Student: The target is a Wadjet protein JetD C-terminal domain-containing protein from Actinomycetes, possibly just one domain of it: MKWLAHKDLVYWGDIDTHGFAILNSVRRSFGGARSMLMDRATLLAHEEQWVGEPNPTNEHLEALLPDEASLYTDLVEGVLGSSVRLEQERISYAAVLDATRQCR

The starting binder is a nanobody, numbered sequentially along its chain: QVQLAETGGGLVQPGGARTLSCAASESVSSFLAIGWYRQAPGKPRELVAEITLGGGTDYGDSLKGRFTISRDNAANTVNLQMNNLAPEDTALYYCNANRLVGKFLYIYWGQGTQVTVSS

Backbone model:
């Protein structure tokens, strides 16, 4: 049983500590998995939409890529504010379509 | 799981026309986007045309007006009409689809169909 088709798998979760924890778990299971719209530029472009994450984690996440890990660390340490969260549903349809195109 | 099968490639003369068809193993209306990419030897893969769930279309640079994408739900295909073909349109044309299920984007590629524009 092969997981080769999963290299065409992209995770799109909330930008918060649990979103990155899920991404980490996905990538441990599917080593080629990517993320979209979970980056610093997306977070900063939606500052008016930020909310509080109810129960943030500080778990060590070994399978994050460098830019993902950098943003996760900033979320954990409160660099951008306490318990910052951007829900994925706040992102416009146009931005989603553009991001899916960049994944191809 | 999802399979995409391209047809309609082949040799065509400059100025000619050709229609590519992509048959999907699942409903073509279930994808967030479905359409066509192409890759010429030594060049990056580039968008040709795609149609989204809401019916919007988008085209690669310089292809607007010559290429038209359409979705045929009855035949379960996505078709690319290419007009006024030129040698620079020579490429391997791939059907591509993607779908969000929950928090996951799944991306599917066909095997590609070759279009060659030469006299």

Where do they meet?

Tutor: The binder's CDR3 runs alongside the target strand spanning Leu9 to Tyr11, pairing backbones with target Asp8, Val10 and Trp12. Its CDR1 and CDR2 reach a target helix bearing Tyr93, Leu97 and Arg101, while binder Glu50 forms salt bridges with Arg101 and nearby target Arg104. All the structures and outcomes here come from computational prediction of the interface, and none is measured.

Student: We call the best design so far the parent. In the first round, would Ile107Ser in CDR3 help or hurt the interaction?

Tutor: It is predicted to hurt badly, so the parent stays. Isoleucine rests against target Asp8, Cys103 and Arg104. Serine keeps the backbone hydrogen bond to Asp8 but loses that packing, which suggests the site needs nonpolar bulk as well as backbone pairing.

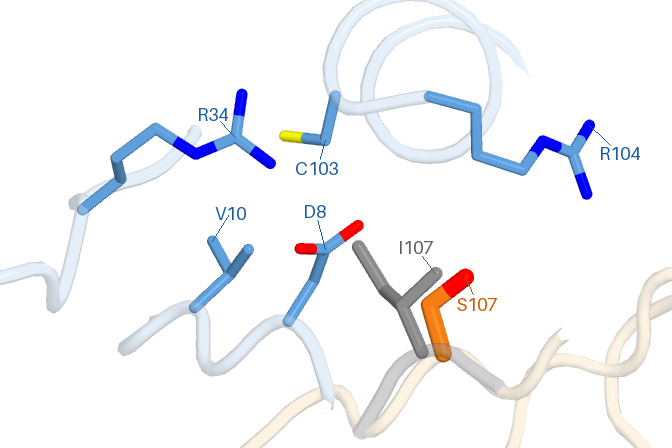
Ile107Ser beside target Asp8, Cys103 and Arg104, with the old side chain gray, the new one orange and target residues blue. The close-ups each come from a single predicted structure, whose polar contacts are dashed; a bond that most other predictions lack is treated as absent in the text.

Student: Does Phe31Leu/Lys103Ser sacrifice binding strength?

Tutor: No, predicted strength improves, and this becomes the parent. In CDR3, Ser103 retains lysine's packing on target Tyr11 and backbone pairing with Trp12, while adding hydrogen bonds to the Trp12 backbone and Gln88. A short hydroxyl side chain seems well placed here. CDR1 position 31 has no steady contact either way, though its contribution cannot be separated.

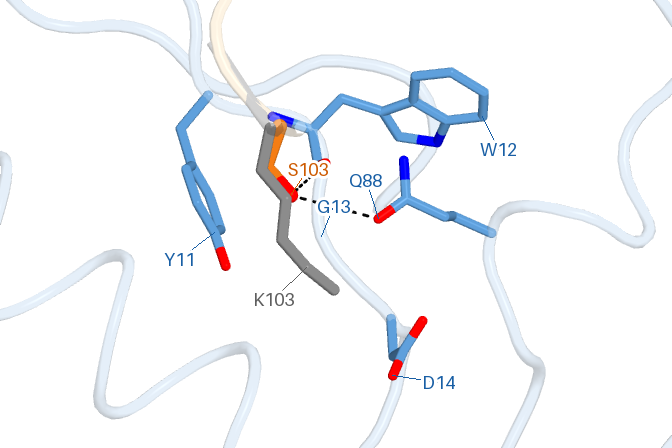
Lys103Ser with target Tyr11, Trp12 and Gln88.

Student: How would you characterise the effect of Ala33Trp/Leu100Tyr/Ile107Arg?

Tutor: Very unfavourable: predicted binding suffers, and no reliable bound arrangement emerges. In the parent, CDR1's Ala33 grazes target Arg104, CDR3's Leu100 lies against target Trp12, and Ile107 packs beside Arg104. Crowding or charge repulsion is plausible, but no single substitution can be blamed.

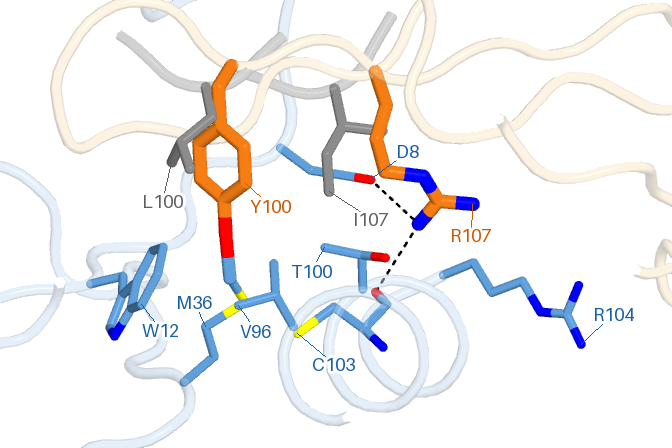
Ile107Arg and Leu100Tyr with target Asp8, Trp12, Cys103 and Arg104.

Student: Does Leu32Tyr/Leu105Tyr undermine what the parent already does well?

Tutor: Yes, the prediction is weaker. In CDR1, Tyr32 keeps target Tyr93 but loses Leu97. In CDR3, Tyr105 holds target Val10 and Thr100 but loses Met36, and binder Leu100 leaves target Trp12. The rigid rings may fit these surfaces less well than leucine does.

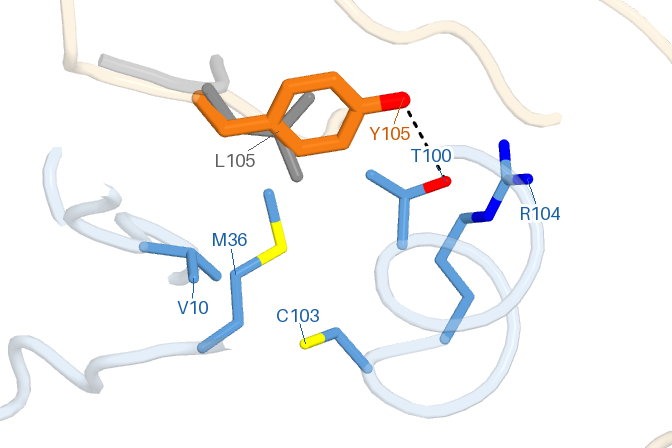
Leu105Tyr with target Val10, Met36 and Thr100.

Student: Is Asp58Gly/Asn96Pro/Phe104Trp an improvement?

Tutor: No, a predicted regression. Gly58 in CDR2 gives up the salt bridge to target Arg101, and Pro96 in CDR3 touches target Arg104 without asparagine's hydrogen bond. Trp104 adds target Val10 to phenylalanine's contacts with Leu9, Tyr11 and Val26. The polar losses may outweigh that gain, though tryptophan is never tested alone.

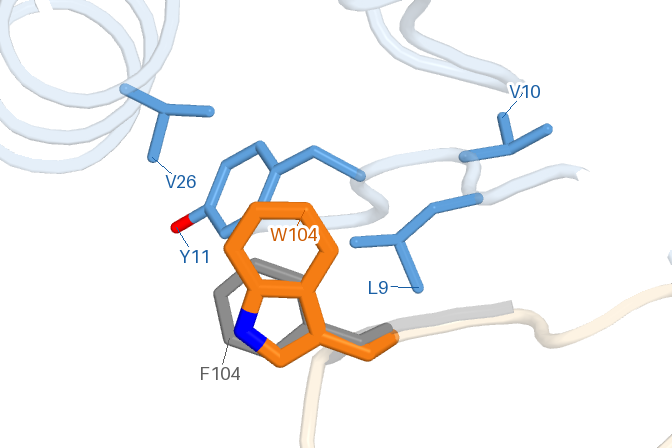
Phe104Trp with target Leu9, Val10, Tyr11 and Val26.

Student: Would Asn98Ile help or hurt?

Tutor: It is expected to help, and it joins the parent. This CDR3 asparagine only brushes target Thr100 and Arg104, whereas isoleucine settles against both. Threonine's methyl group and arginine's carbon stem offer nonpolar surface, which probably explains the gain, even though binder Tyr37 loses its hydrogen bond to Arg104.

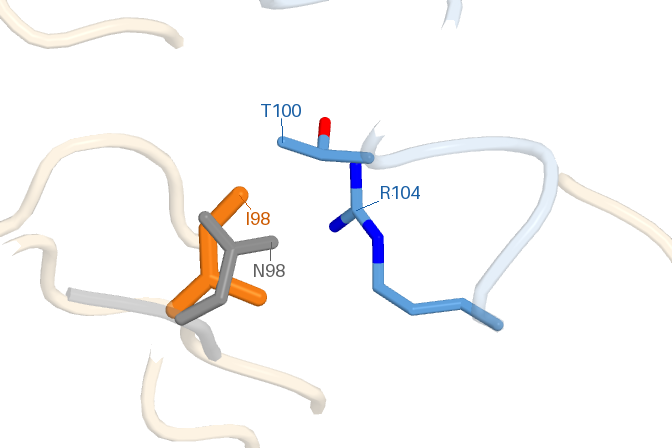
Asn98Ile with target Thr100 and Arg104.

Student: Does Ser103Tyr cost binding strength?

Tutor: Yes, modelled strength drops. The ring lies against target Tyr11, Trp12 and Gln88, and backbone pairing survives, but serine's additional hydrogen bonds vanish. Binder Leu105 also loses target Met36. Well-placed hydrogen bonds appear to be worth more here than broader packing.

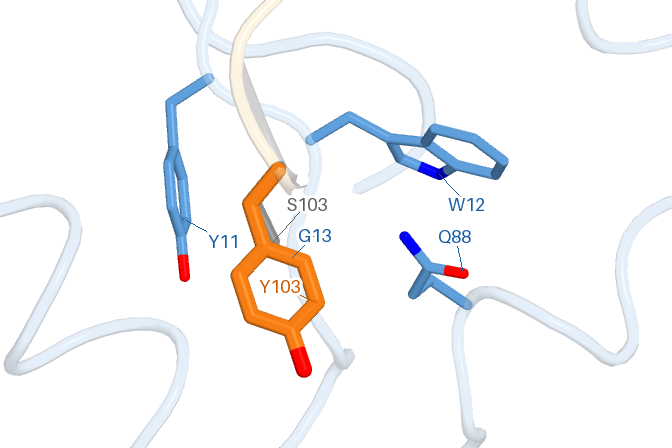
Ser103Tyr with target Tyr11, Trp12 and Gln88.

Student: What is the effect of Gly54Ala/Ser103Thr/Ile107Val?

Tutor: Predicted binding suffers greatly. CDR2 position 54 still only skims target Tyr93. Thr103 has a hydroxyl but fails to reproduce serine's extra hydrogen bonds to target Trp12 and Gln88, and the shorter Val107 no longer reaches target Cys103. Either loss could matter, so even conservative substitutions may upset this fit.

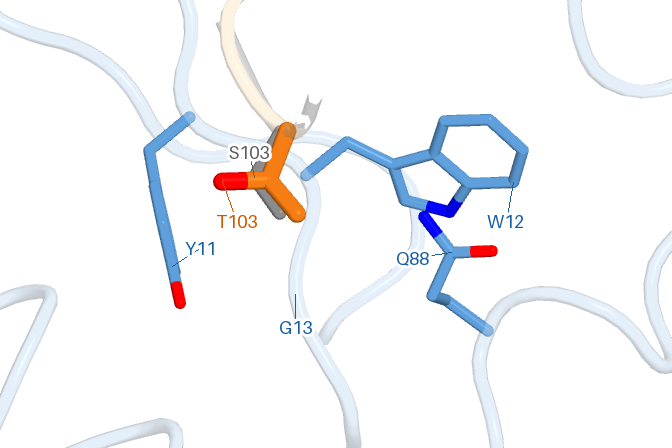
Ser103Thr with target Tyr11, Trp12 and Gln88.

Student: Does Phe104Val/Leu105Lys/Tyr106Thr undermine the parent?

Tutor: Yes, severely: the prediction finds no convincing complex. The parent's Phe104 and Tyr106 cover target Leu9, and its Leu105 lies against target Val10, Met36 and Thr100. Shrinking both aromatics while putting a charge between them probably strips this CDR3 stretch of its hydrophobic grip.

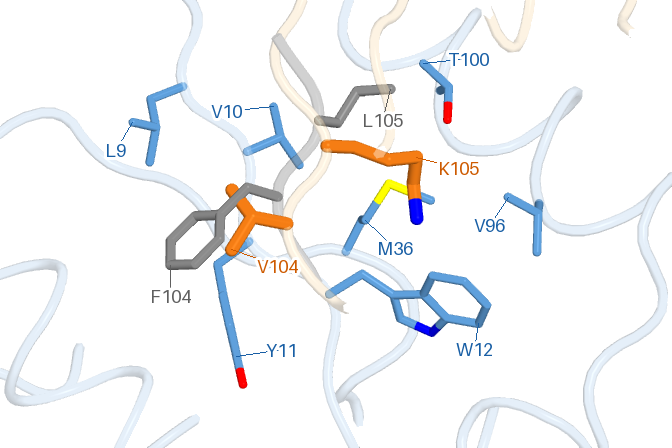
Leu105Lys and Phe104Val with target Leu9, Val10, Tyr11 and Met36.

Student: Does Val28Ile/Ala33Gly/Thr52Val represent an improvement?

Tutor: Yes, a predicted improvement, and all three enter the parent. In CDR2, Val52 packs against target Leu97 as threonine does, but a methyl replaces the hydroxyl, which should suit a leucine neighbour. Binder Leu53 gains a backbone hydrogen bond to target Tyr93. In CDR1, Gly33 gives up a faint touch on target Arg104, and position 28 has no steady contact before or after. The credit belongs to the set.

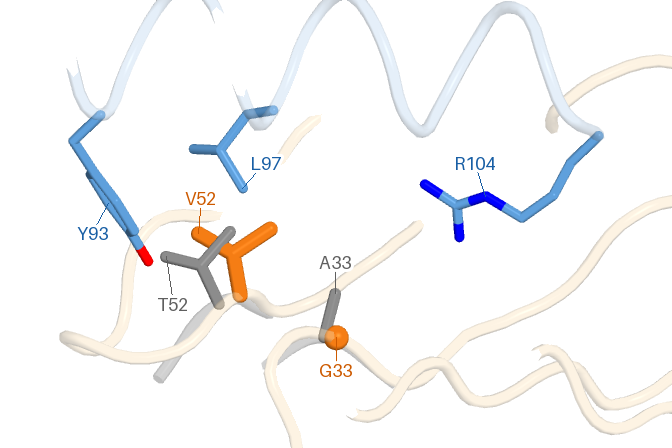
Thr52Val and Ala33Gly with target Tyr93, Leu97 and Arg104.

Student: Would Leu53Ile/Asp58Gln/Leu105Tyr help or hurt?

Tutor: Hurt, according to the prediction. Ile53 loses the backbone hydrogen bond to target Tyr93. Gln58 touches target Arg101 but cannot form a salt bridge, and framework residues Tyr37 and Leu47 lose that arginine too. This time Tyr105 keeps leucine's partners and adds target Trp12 and Val96, yet the wider contact evidently does not rescue the combination.

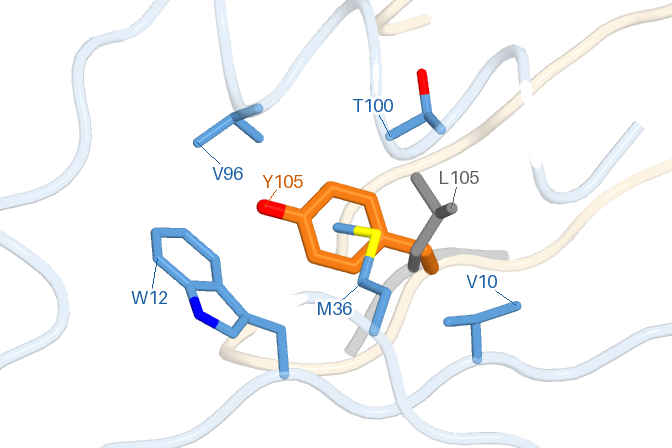
Leu105Tyr with target Val10, Trp12, Met36, Val96 and Thr100.

Student: Does Leu32Phe/Leu105Val sacrifice strength?

Tutor: Yes, computed strength falls. Phe32 adds target Val96 to Tyr93 and Leu97, but Val105 falls short of target Thr100. Binder Ile98 also loses Thr100, and binder Tyr37 loses target Arg101. A looser fit along the helix may be responsible.

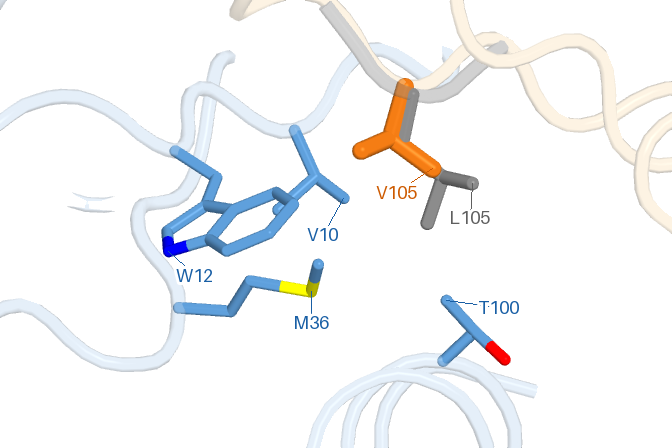
Leu105Val with target Val10, Met36 and Thr100.

Student: How would you characterise Leu32Ile/Ser103Leu/Tyr106Trp?

Tutor: Strongly unfavourable for predicted binding. Ile32 loses target Tyr93 and scarcely reaches Leu97. Leu103 contacts target Tyr11 and Gln88 but has no hydroxyl for hydrogen bonding. Trp106 keeps target Leu9 and trades Leu4 for Lys7. New hydrogen bonds from binder Gln1 and Trp109 to target Lys7 and His6, respectively, apparently cannot compensate.

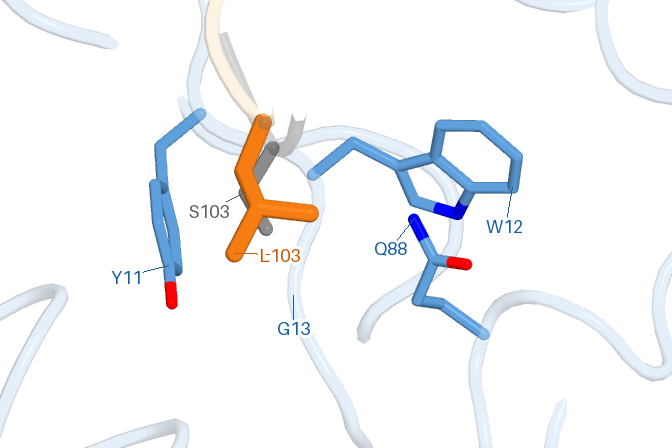
Ser103Leu with target Tyr11, Trp12 and Gln88.

Student: Does Ile107Arg/Tyr108Glu undermine the parent's strengths?

Tutor: Yes, by a wide predicted margin. Arg107 hydrogen-bonds to the backbone of target Thr100, but loses Asp8 and Cys103 and brings its positive charge close to target Arg104. Lost backbone pairing and repulsion are likely causes. Neighbouring binder position 108 has no steady contact with either side chain.

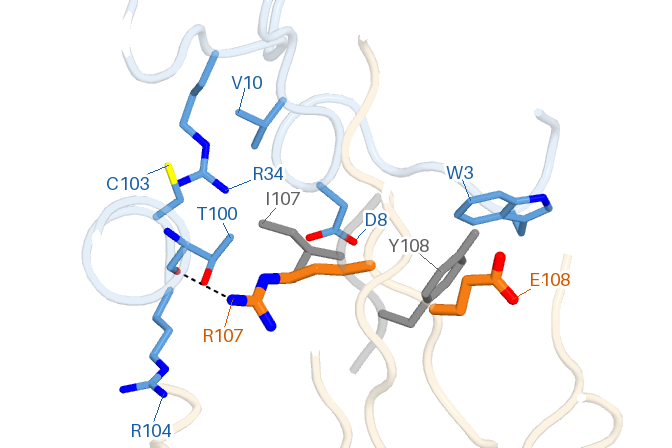
Ile107Arg and Tyr108Glu with target Asp8, Thr100, Cys103 and Arg104.

Student: Is Ile107Asp an improvement?

Tutor: No, a large predicted regression. Despite the nearby target Arg104, aspartate makes no lasting contact and even loses the backbone bond to target Asp8. Elsewhere, binder Asp58 ends up near the like charge of target Asp98. With serine, valine and arginine, this suggests that position 107 wants isoleucine's size and nonpolar character.

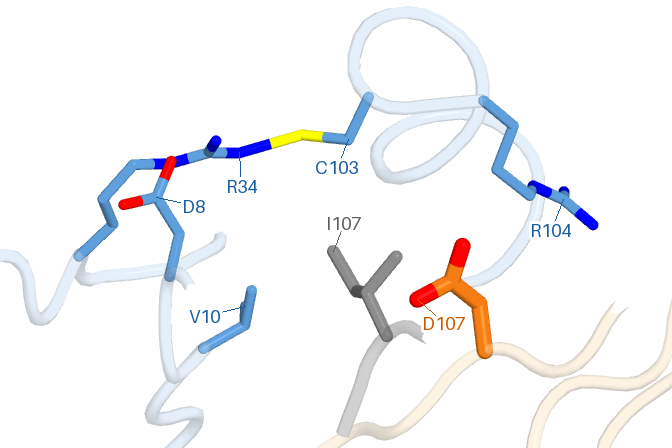
Ile107Asp with target Asp8, Cys103 and Arg104.

Student: Would Glu50Leu/Ser103Pro help or hurt?

Tutor: It is predicted to hurt greatly, leaving no trustworthy binding geometry. Leucine cannot replace the salt bridges from CDR2's Glu50 to target Arg101 and Arg104. Proline lacks both serine's hydroxyl and a backbone NH, so it could disrupt pairing with target Trp12. Either might be enough.

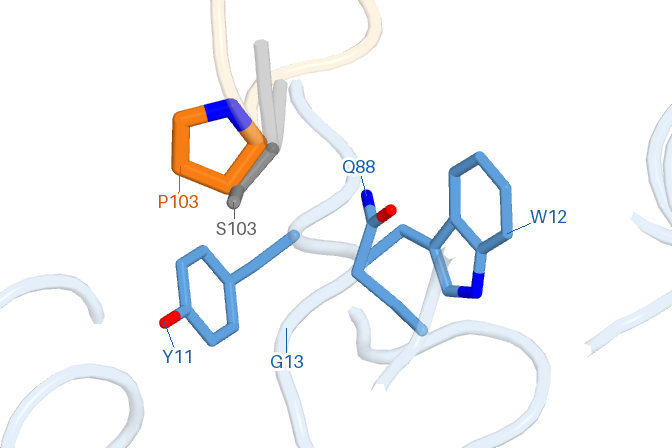
Ser103Pro with target Tyr11, Trp12 and Gln88.

Student: Does Leu100Asn/Gly102Lys give up binding strength?

Tutor: Yes, expected strength declines. Asn100 loses leucine's contact with target Trp12, plausibly because a polar amide is a poorer partner for that ring. Lys102, also in CDR3, only grazes target Gln88, just as glycine does. Binder Leu105 loses target Thr100 as well.

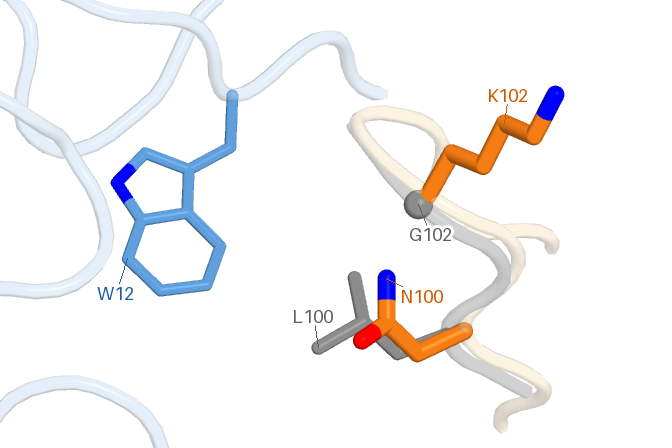
Leu100Asn and Gly102Lys with target Trp12.

Student: What is the effect of Ile98Glu/Ser103Gly?

Tutor: Predicted binding suffers heavily. Glu98 looks well matched, gaining a hydrogen bond to target Thr100 and a salt bridge to Arg104 while losing isoleucine's packing on that arginine. Gly103 keeps only the backbone pairing with target Trp12, shedding Tyr11 and Gln88. Losing the serine and desolvating a glutamate could each outweigh the new bonds.

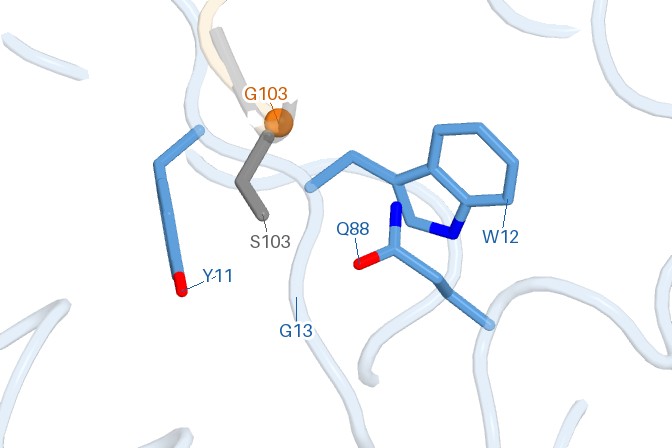
Ser103Gly with target Tyr11, Trp12 and Gln88.

Student: Which design comes out best overall?

Tutor: The parent from round ten, carrying Val28Ile/Phe31Leu/Ala33Gly/Thr52Val/Asn98Ile/Lys103Ser. Its interface is confidently modelled, and it is predicted to bind far better than the start. Its sequence is: QVQLAETGGGLVQPGGARTLSCAASESISSLLGIGWYRQAPGKPRELVAEIVLGGGTDYGDSLKGRFTISRDNAANTVNLQMNNLAPEDTALYYCNAIRLVGSFLYIYWGQGTQVTVSS

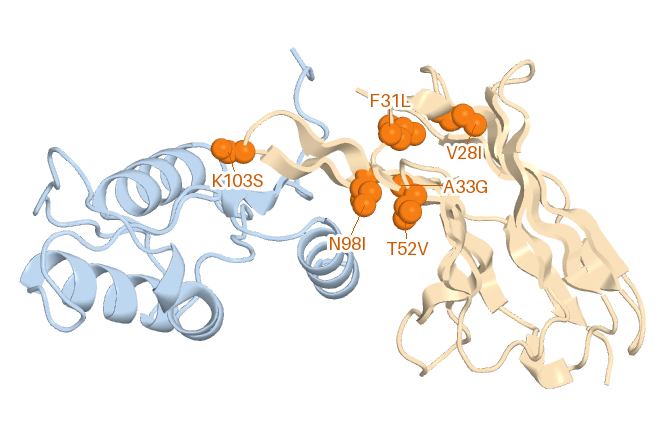
The whole final complex, with the target pale blue, the binder pale orange and side chains that differ from the start as orange spheres.

Student: So what does this target want from a binder?

Tutor: The predictions favour a CDR3 whose positions 103, 105 and 107 pair with the backbone of target Trp12, Val10 and Asp8. At 103 they favour serine, small and able to hydrogen-bond to Trp12 and Gln88. At 107 they favour isoleucine against target Cys103 and Arg104, and at 98 isoleucine against target Thr100 and Arg104. These positions have the clearest evidence, from single substitutions.

The combined substitutions suggest keeping the binder's Phe104 and Tyr106 over target Leu9, Leu105 against target Val10, Met36 and Thr100, and Leu100 on target Trp12. Along the target helix, the favoured design sets Leu32 and Val52 against target Leu97, with Leu53's backbone bonded to target Tyr93. It meets target Arg101 and Arg104 with the acidic Glu50 and Asp58, supported by hydrogen bonds from Tyr37 and Asn96.

The predictions argue against shortening or charging position 107, replacing Ser103, putting polar groups on the hydrophobic contacts, or removing the acids facing the arginines. Extra contact from a larger side chain tends not to pay when existing hydrogen bonds or packing are lost along with it.